# Shaping a Minibinder Against a RatA Family Toxin

A phenylalanine projects from a helix of the target, a type II toxin-antitoxin system RatA family toxin from Gammaproteobacteria, and side chains of an 86-residue, three-helix minibinder gather around it. All structures here are predicted, and each effect on binding is computed from the modelled interface rather than measured.

Target sequence: MWRSASSHRWACSSCSATRSTSPSAEAVPHIERSALIPFPAADVYALVNDVERYPAFLPWCSATEILSKSETEVVARIDIAVRGRRETLVTRNRLTPTTAIDLEIIEGPFRRFEGRWLLTPLGDAGCRVDLGVSFELANRLVGAFASPFLHHIADRIVDAFAARARDVLG

Starting binder: MTLEEFKKKMKKIAEKYGGKEEFVEMRMLLFLSEVSELYEEAKKKLKKGDKEAEKEFEEELKKRLKEFLEEMEEFEEEEEEFEKKN

Predicted structure:
């Protein structure tokens, strides 16, 4: 039920595909996923920013480690495991409390991945969460195959955080 | 294999593995990222029509696809063995 958010406000007037002026611009899949969460934005922001708890509710995440942390930045190692398949990546999250988290992968697989969480209060008791992700691929045709997988992964991530919010805040 | 042949095969692979567990989908994105980097390294010569670079790219593309498919087959076999032991 929480999946059908009207998020078109962010995309409507930006048909300024001015990015096409970039001389080497290839198609870059960009996915946006929104959810309405019946908890205050600051509380949901804290859950998204609580990287050390990710293994508790993200099934692909086996462990995390904070490598450095400040008021404006968190660098963390995230271990991914599914039945013995393991990958390790390092993320850098730039923080705008309690409204946004900009993340990028700086080491390991998916280094061309960027993401942005945006939390918009809806009164005192709720918020809209927007997750935008892009995966820069040099070839447009390869990028076309990546887009459905990005959609599925973004949906699952947002759903997992929404479920986590109900579990710990509800 | 040519880029056109690769695209046709990738469509079938995407249909087979789309909607699978998150790790399988993440592995697909990793593979696509590897292919994109392979293309990025070769694209200057490919745009010049360098036939040796084109042949090398096509051979490497075939090799990487074979390795990816072998990994997916191993994953499917481990899934079956895990289920039998439980």
């Amino acid at each position: 039920m929480w999946r059908s958010a009207s998020s078109h406000r962010w995309a409507c007037s930006s048909c300024s595909a001015t990015r096409s002026t970039s001389p080497s611009a290839e198609a870059v899949p960009h996915i946006e996923r929104s959810a309405l969460i019946p908890f205050p934005a600051a509380d949901v922001y804290a859950l998204v920013n609580d990287v050390e708890r990710y293994p508790a509710f993200l099934p692909w995440c086996s462990a995390t480690e904070i490598l450095s942390k400040s008021e404006t930045e968190v660098v963390a190692r995230i271990d991914i495991a599914v039945r013995g398949r393991r990958e390790t990546l390092v993320t850098r999250n730039r923080l705008t409390p309690t409204t946004a988290i900009d993340l990028e992968i700086i080491e390991g697989p998916f280094r061309r991945f960027e993401g942005r969480w945006l939390l918009t209060p809806l009164g005192d008791a709720g918020c809209r969460v927007d997750l935008g992700v892009s995966f820069e691929l040099a070839n447009r045709l390869v990028g076309a195959f990546a887009s459905p997988f990005l959609h599925h992964i973004a949906d699952r991530i947002v759903d997992a955080f929404a479920a986590r919010a109900r579990d710990v805040l509800g | 294999m040519t880029l056109e042949e690769f695209k046709k095969k990738m469509k079938k692979i995407a249909e087979k593995y789309g909607g699978k567990e998150e790790f399988v989908e993440m592995r697909m994105l990793l593979f696509l990222s590897e292919v994109s980097e392979l293309y990025e390294e070769a694209k200057k010569k490919l745009k010049k029509g360098d036939k040796e670079a084109e042949k090398e790219f096509e051979e490497e593309l075939k090799k990487r696809l074979k390795e990816f498919l072998e990994e997916m087959e191993e994953f499917e076999e481990e899934e079956e063995e895990f289920e039998k032991k439980n």

That phenylalanine is Phe149. With Phe145, Ala146 and Leu150, it forms a hydrophobic face that meets binder helices 1 and 2. Helix 2 also reaches the target's Trp60, Arg156 and a stretch of strands and loop from Ile80 to Glu87, whose arginines pair with glutamates on helix 3. Each trial makes substitutions in the best binder so far, called the template, and is compared with it.

## Trial 1: K7D/R27K

K7D/R27K scores below the template. In the template, Lys7 on helix 1 lies against the target's Leu141 and Phe145, while Arg27 on helix 2 forms a salt bridge with target Glu87. Aspartate lacks lysine's long hydrocarbon stem, and lysine offers fewer hydrogen bonds than arginine. Either difference could matter, but the variant cannot be placed reliably on the target.

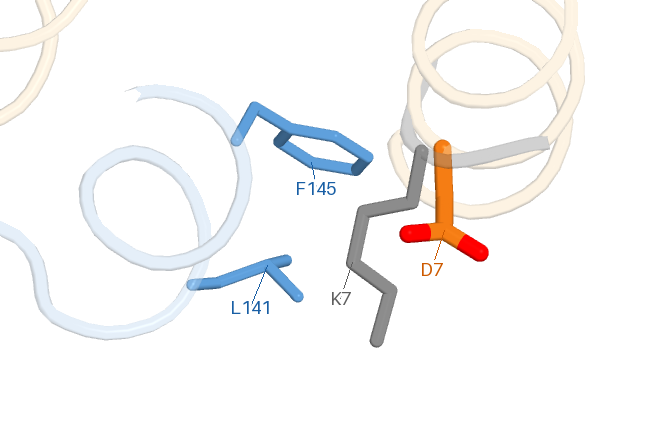
K7D near target Leu141 and Phe145, with the old side chain gray, the new one orange and target residues blue. Throughout, dashed lines are the polar contacts of just the one model drawn; the text counts only contacts that most of the models share.

## Trial 2: M10L/M28L

M10L/M28L is predicted to bind more weakly. Like the methionines they replace, Leu10 on helix 1 meets target Phe145, and Leu28 on helix 2 meets Phe149. However, the binder shifts, gaining some contacts while its Met26 leaves target Trp60. Branched leucine may adapt to these rings less readily than flexible methionine.

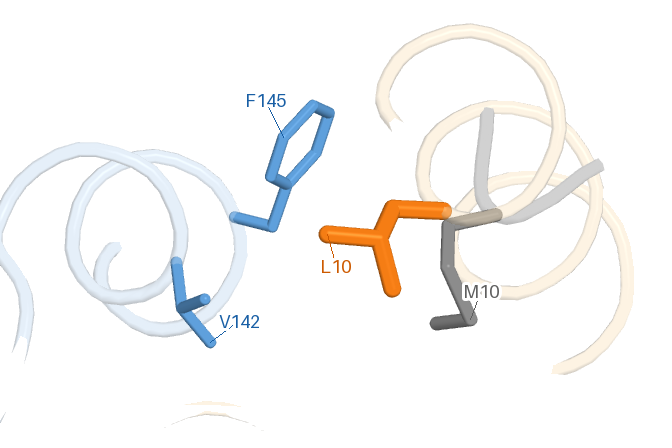
M10L beside target Val142 and Phe145, with the old binder laid onto the new pose.

## Trial 3: F23I/M28E

F23I/M28E scores far below the template, and its binding position is uncertain. Phe23 on helix 2 originally covers target Ile80, Val82 and Arg85, a span that isoleucine is less able to reach. Glutamate at 28 would press a charge against target Phe149, a plausible penalty, although the two effects cannot be separated.

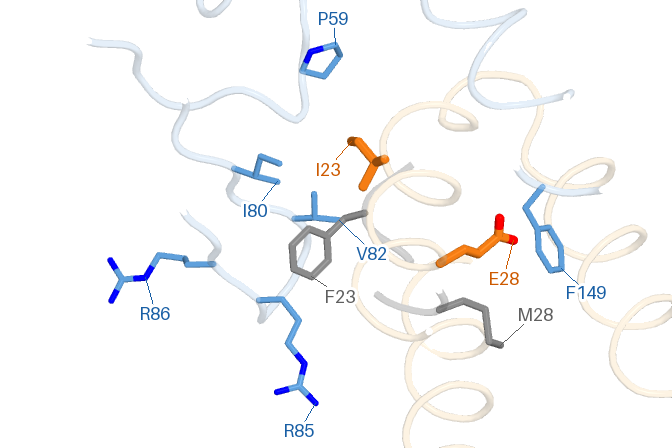
F23I/M28E with target Ile80, Val82, Arg85 and Phe149.

## Trial 4: K7E/E22D

With K7E/E22D, the design is predicted to bind more weakly, and no dependable complex emerges. The template's Glu22, early in helix 2, hydrogen-bonds to target Trp60 and rests against Arg156. Aspartate keeps the charge but may be too short to do the same. Glutamate at 7 also brings a carboxylate toward the target's nonpolar Leu141 and Phe145.

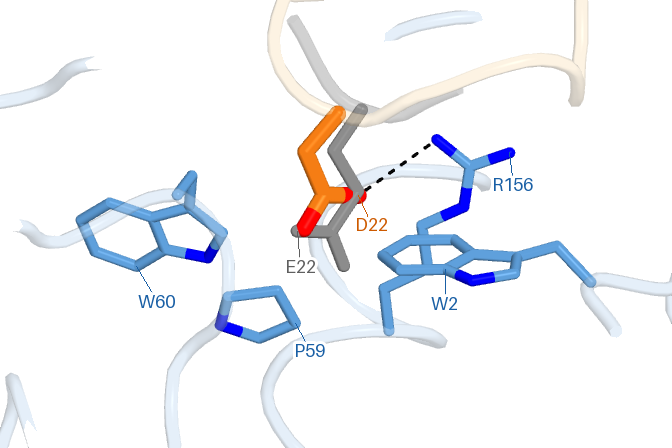
E22D near target Pro59, Trp60 and Arg156.

## Trial 5: L29I/E40K

The pair L29I/E40K scores below the template. Leu29, midway along helix 2, nestles among target Phe110, Phe135, Ala146, Phe149 and Leu150. Isoleucine branches closer to the backbone and loses Phe110 and Ala146, suggesting a poorer fit. Farther along the helix, Lys40 retains glutamate's contact with target Ala138 but approaches Arg112, which may repel it.

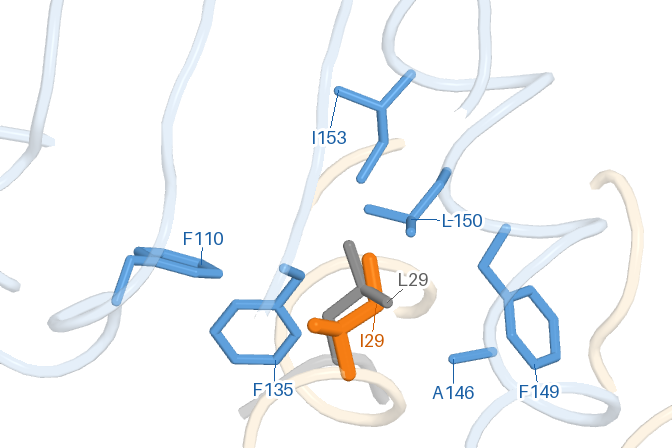
L29I among target Phe110, Phe135, Ala146, Phe149 and Leu150.

## Trial 6: L29K/L30W

L29K/L30W is predicted to bind far more weakly. Lysine would carry a charge into the hydrophobic pocket around position 29, and tryptophan adds bulk where the binder's Leu30 meets target Pro109 and Phe110. Charge burial and crowding are both reasonable explanations, but the modelled complex is too uncertain to confirm either.

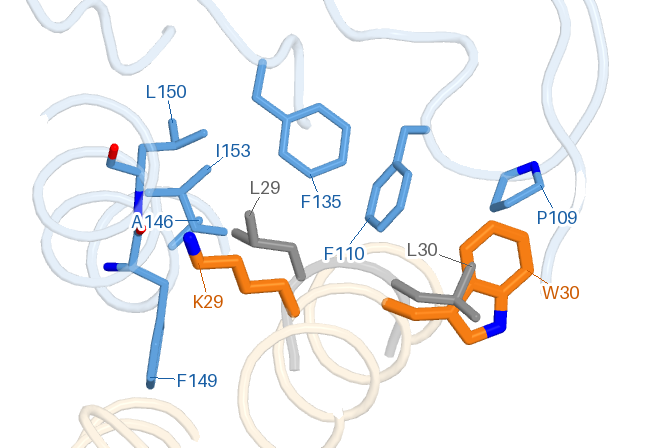
L29K/L30W laid onto the template's pose, near target Pro109, Phe110, Phe149 and Leu150.

## Trial 7: L3Q/M28Y

The L3Q/M28Y variant scores below the template and has no well-defined placement. Leu3, near the start of helix 1, only grazes target Asn139, so glutamine has little direct contact to disturb. Tyrosine at 28 could in principle stack with target Phe149, but its rigid ring may not fit the space that methionine occupies.

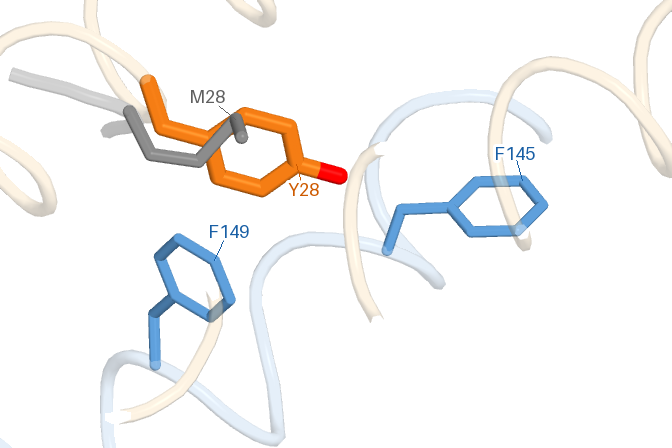
M28Y beside target Phe145 and Phe149.

## Trial 8: M10S/M28G

M10S/M28G is predicted to bind more weakly. Ser10 still touches target Phe145, but Gly28, lacking a side chain, all but loses Phe149. Despite new contacts farther along helix 2, the binder's Glu25 also gives up its packing against Phe149 and its hydrogen bond to target His152. Thinner coverage of the aromatic face probably contributes, and glycine may loosen the helix.

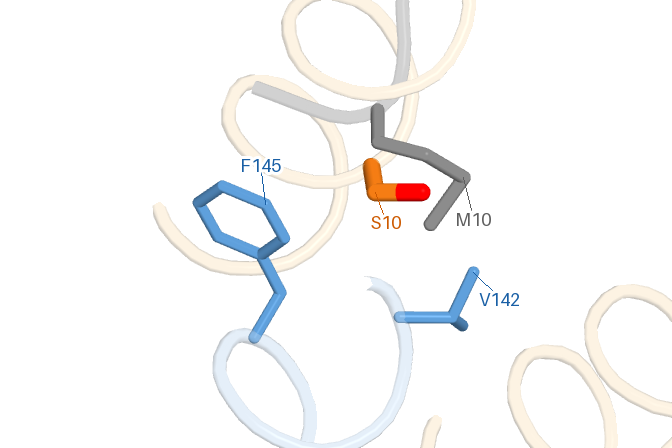
M10S beside target Val142 and Phe145.

## Trial 9: E22N/L29F

E22N/L29F scores far below the template. Asparagine shortens and neutralizes the side chain beside target Trp60 and Arg156, while phenylalanine may overfill the pocket that holds the binder's Leu29. Without a trustworthy model of the variant, both explanations remain inferences.

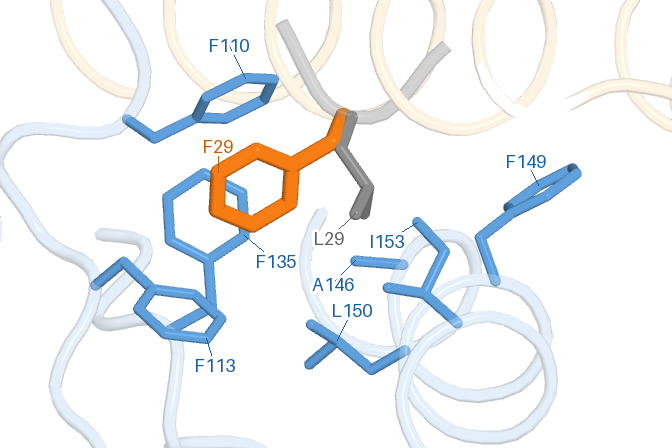
L29F laid onto the template's pose, among target Phe110, Phe135, Phe149 and Leu150.

## Trial 10: F23N/E37K

F23N/E37K is predicted to bind more tightly and becomes the template. Asn23 keeps only target Val82 from phenylalanine's contacts. On the same helix, Lys37 brushes target Gly108, Pro109 and Ala138, whereas glutamate has no lasting partner. Some packing is lost elsewhere, but the binder's Phe6, Glu22 and Arg27 now meet target Leu141, Pro59 and Val82, respectively. Removing the ring may let its neighbors settle closer, though neither substitution can be credited alone.

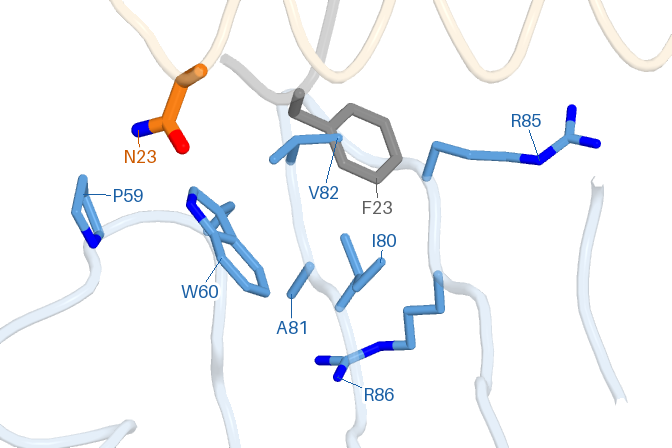
F23N near target Pro59, Ile80, Val82 and Arg85.

## Trial 11: G18V/E71V

G18V/E71V scores above the template, and both substitutions are kept. Gly18, in the loop after helix 1, scarcely reaches target Phe149, whereas valine packs against the ring. On helix 3, Val71 turns glutamate's glancing contact with target Arg83 into packing, and the binder's Glu74 joins it there. Both valines appear to add useful nonpolar surface, since even an arginine has a hydrocarbon stem to cover.

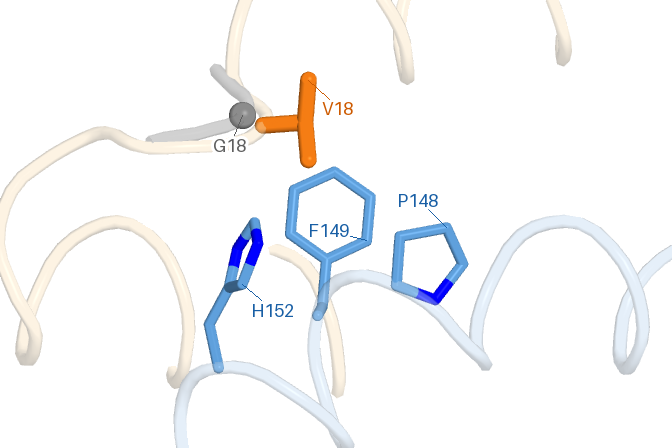
G18V beside target Pro148, Phe149 and His152.

## Trial 12: N23K/K62E

With N23K/K62E, the design is predicted to bind more tightly and replaces the template. Lys23 keeps asparagine's contact with target Val82 and extends to Pro59. The binder's Arg27 gains a hydrogen bond to the Val82 backbone, and its Leu29 and Leu30 gain target Phe149 and Ile80, although other helix 2 contacts lapse. Position 62 on helix 3 stays clear of the interface before and after. Lysine's reach is thus the more direct explanation, but an electrostatic contribution from Glu62 remains possible.

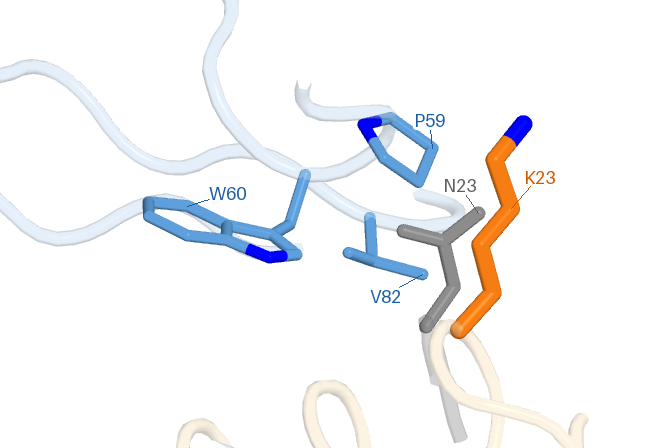
N23K beside target Pro59, Trp60 and Val82.

## Trial 13: V71A/E74T

V71A/E74T scores below the template. Both positions face target Arg83: alanine nearly loses valine's contact, and threonine replaces glutamate's salt bridge with simple packing. The binder's Arg27 also loses its hydrogen bond to target Val82, as Leu30 on the same helix trades target Ile80 and Val82 for Phe110. A looser hold around Arg83 is the likely cost.

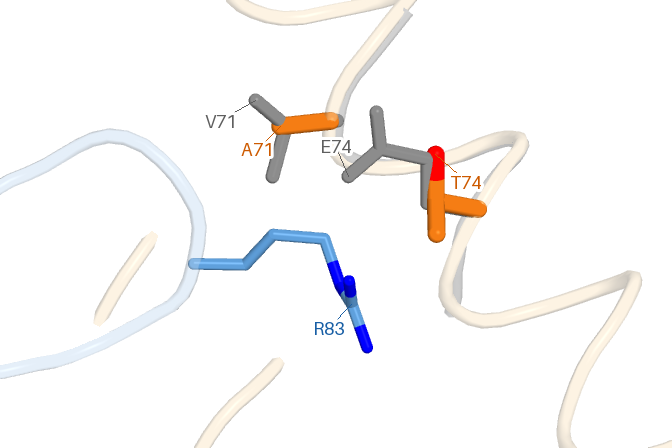
V71A/E74T around target Arg83, with the old binder laid onto the new pose.

## Trial 14: M26F/R27E

M26F/R27E is predicted to bind more weakly. Phe26 retains methionine's contacts with target Trp60, Ile80 and Ile153 but loses Val82. Glu27 converts a like-charge approach to target Arg85 into a salt bridge and hydrogen-bonds to the Gly84 backbone, yet arginine's bonds to the backbone of Val82 and Arg83 disappear. Better charge pairing apparently fails to offset those losses, the bulkier ring, or both.

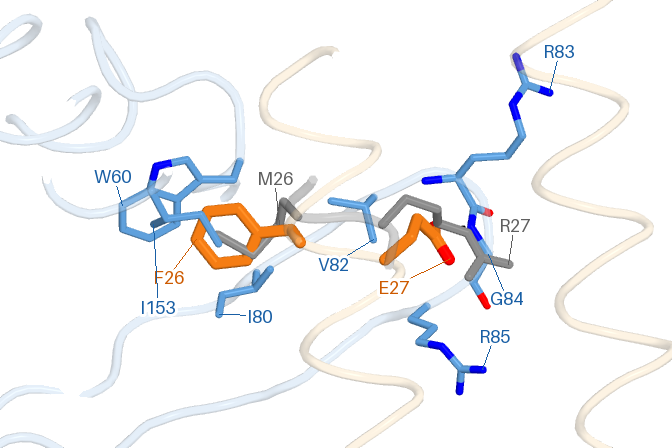
M26F/R27E with target Trp60, Val82, Arg83, Gly84 and Arg85.

## Trial 15: V18F/E67W

The V18F/E67W variant scores below the template. Phe18 extends valine's contact with target Phe149 to Pro148 and His152. On helix 3, however, Trp67 gives up glutamate's salt bridge to target Arg85 and finds no stable partner, and the binder's Ser33 loses its hydrogen bond to target Glu87. These polar losses may outweigh the added packing, leaving the value of Phe18 alone unknown.

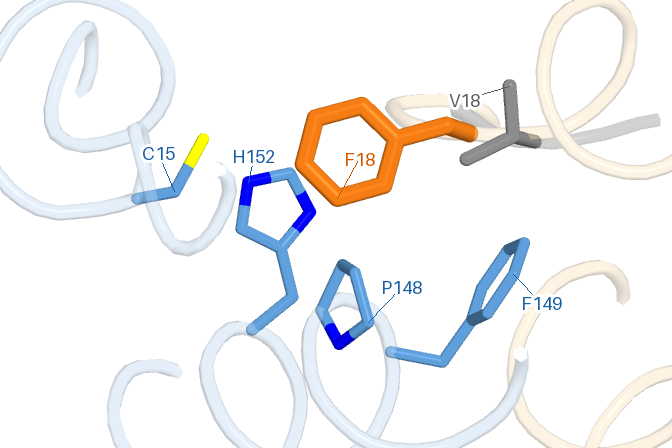
V18F beside target Pro148, Phe149 and His152.

## The resulting design

The best design comes from trial 12 and carries G18V/F23K/E37K/K62E/E71V relative to the start. It scores far above the starting binder, and its interface is predicted with confidence.

Final binder: MTLEEFKKKMKKIAEKYVGKEEKVEMRMLLFLSEVSKLYEEAKKKLKKGDKEAEKEFEEELEKRLKEFLEVMEEFEEEEEEFEKKN

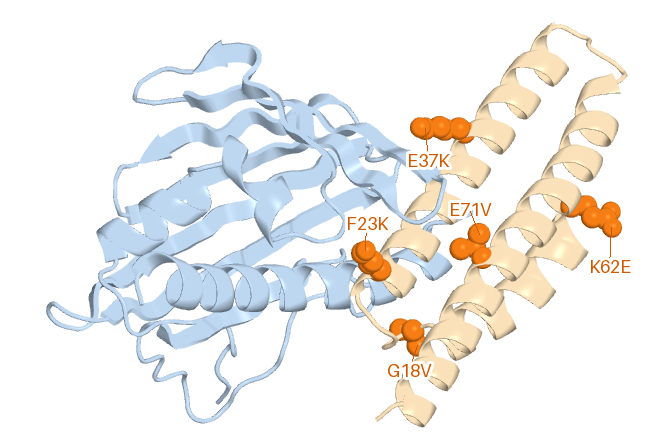
The final complex, with the target pale blue, the binder pale orange and side chains that differ from the start as orange spheres.

## What this target wants from a binder

The predictions favor nonpolar side chains of moderate size over the target's Phe145 and Phe149: methionine at binder positions 10 and 28, valine at 18 and leucine at 29. Beside target Trp60, His152 and Arg156, they favor a binder that retains Glu22 and Glu25 for polar bonds and flexible Met26 for packing. Lysine's long stem appears to suit binder position 7, against target Leu141, and position 23, against Pro59 and Val82.

The target's charged stretch calls for both packing and polar partners. In the favored model, binder Arg27 bonds to the backbone of target Val82 and Arg83, while binder Val71, Glu74 and Glu78 surround the Arg83 side chain. Binder Glu34 and Glu67 pair with target Arg85, and binder Lys37 with target Glu87.

Because the substitutions come in pairs, preferences at single positions are inferences. Within that limit, the predictions argue against acidic residues at binder position 7, shorter side chains at 22, and giving up the salt bridges from 67 and 74. Most consistently, they favor keeping charge, aromatic bulk and altered branching away from positions 28 and 29, where the binder meets the target's Phe149.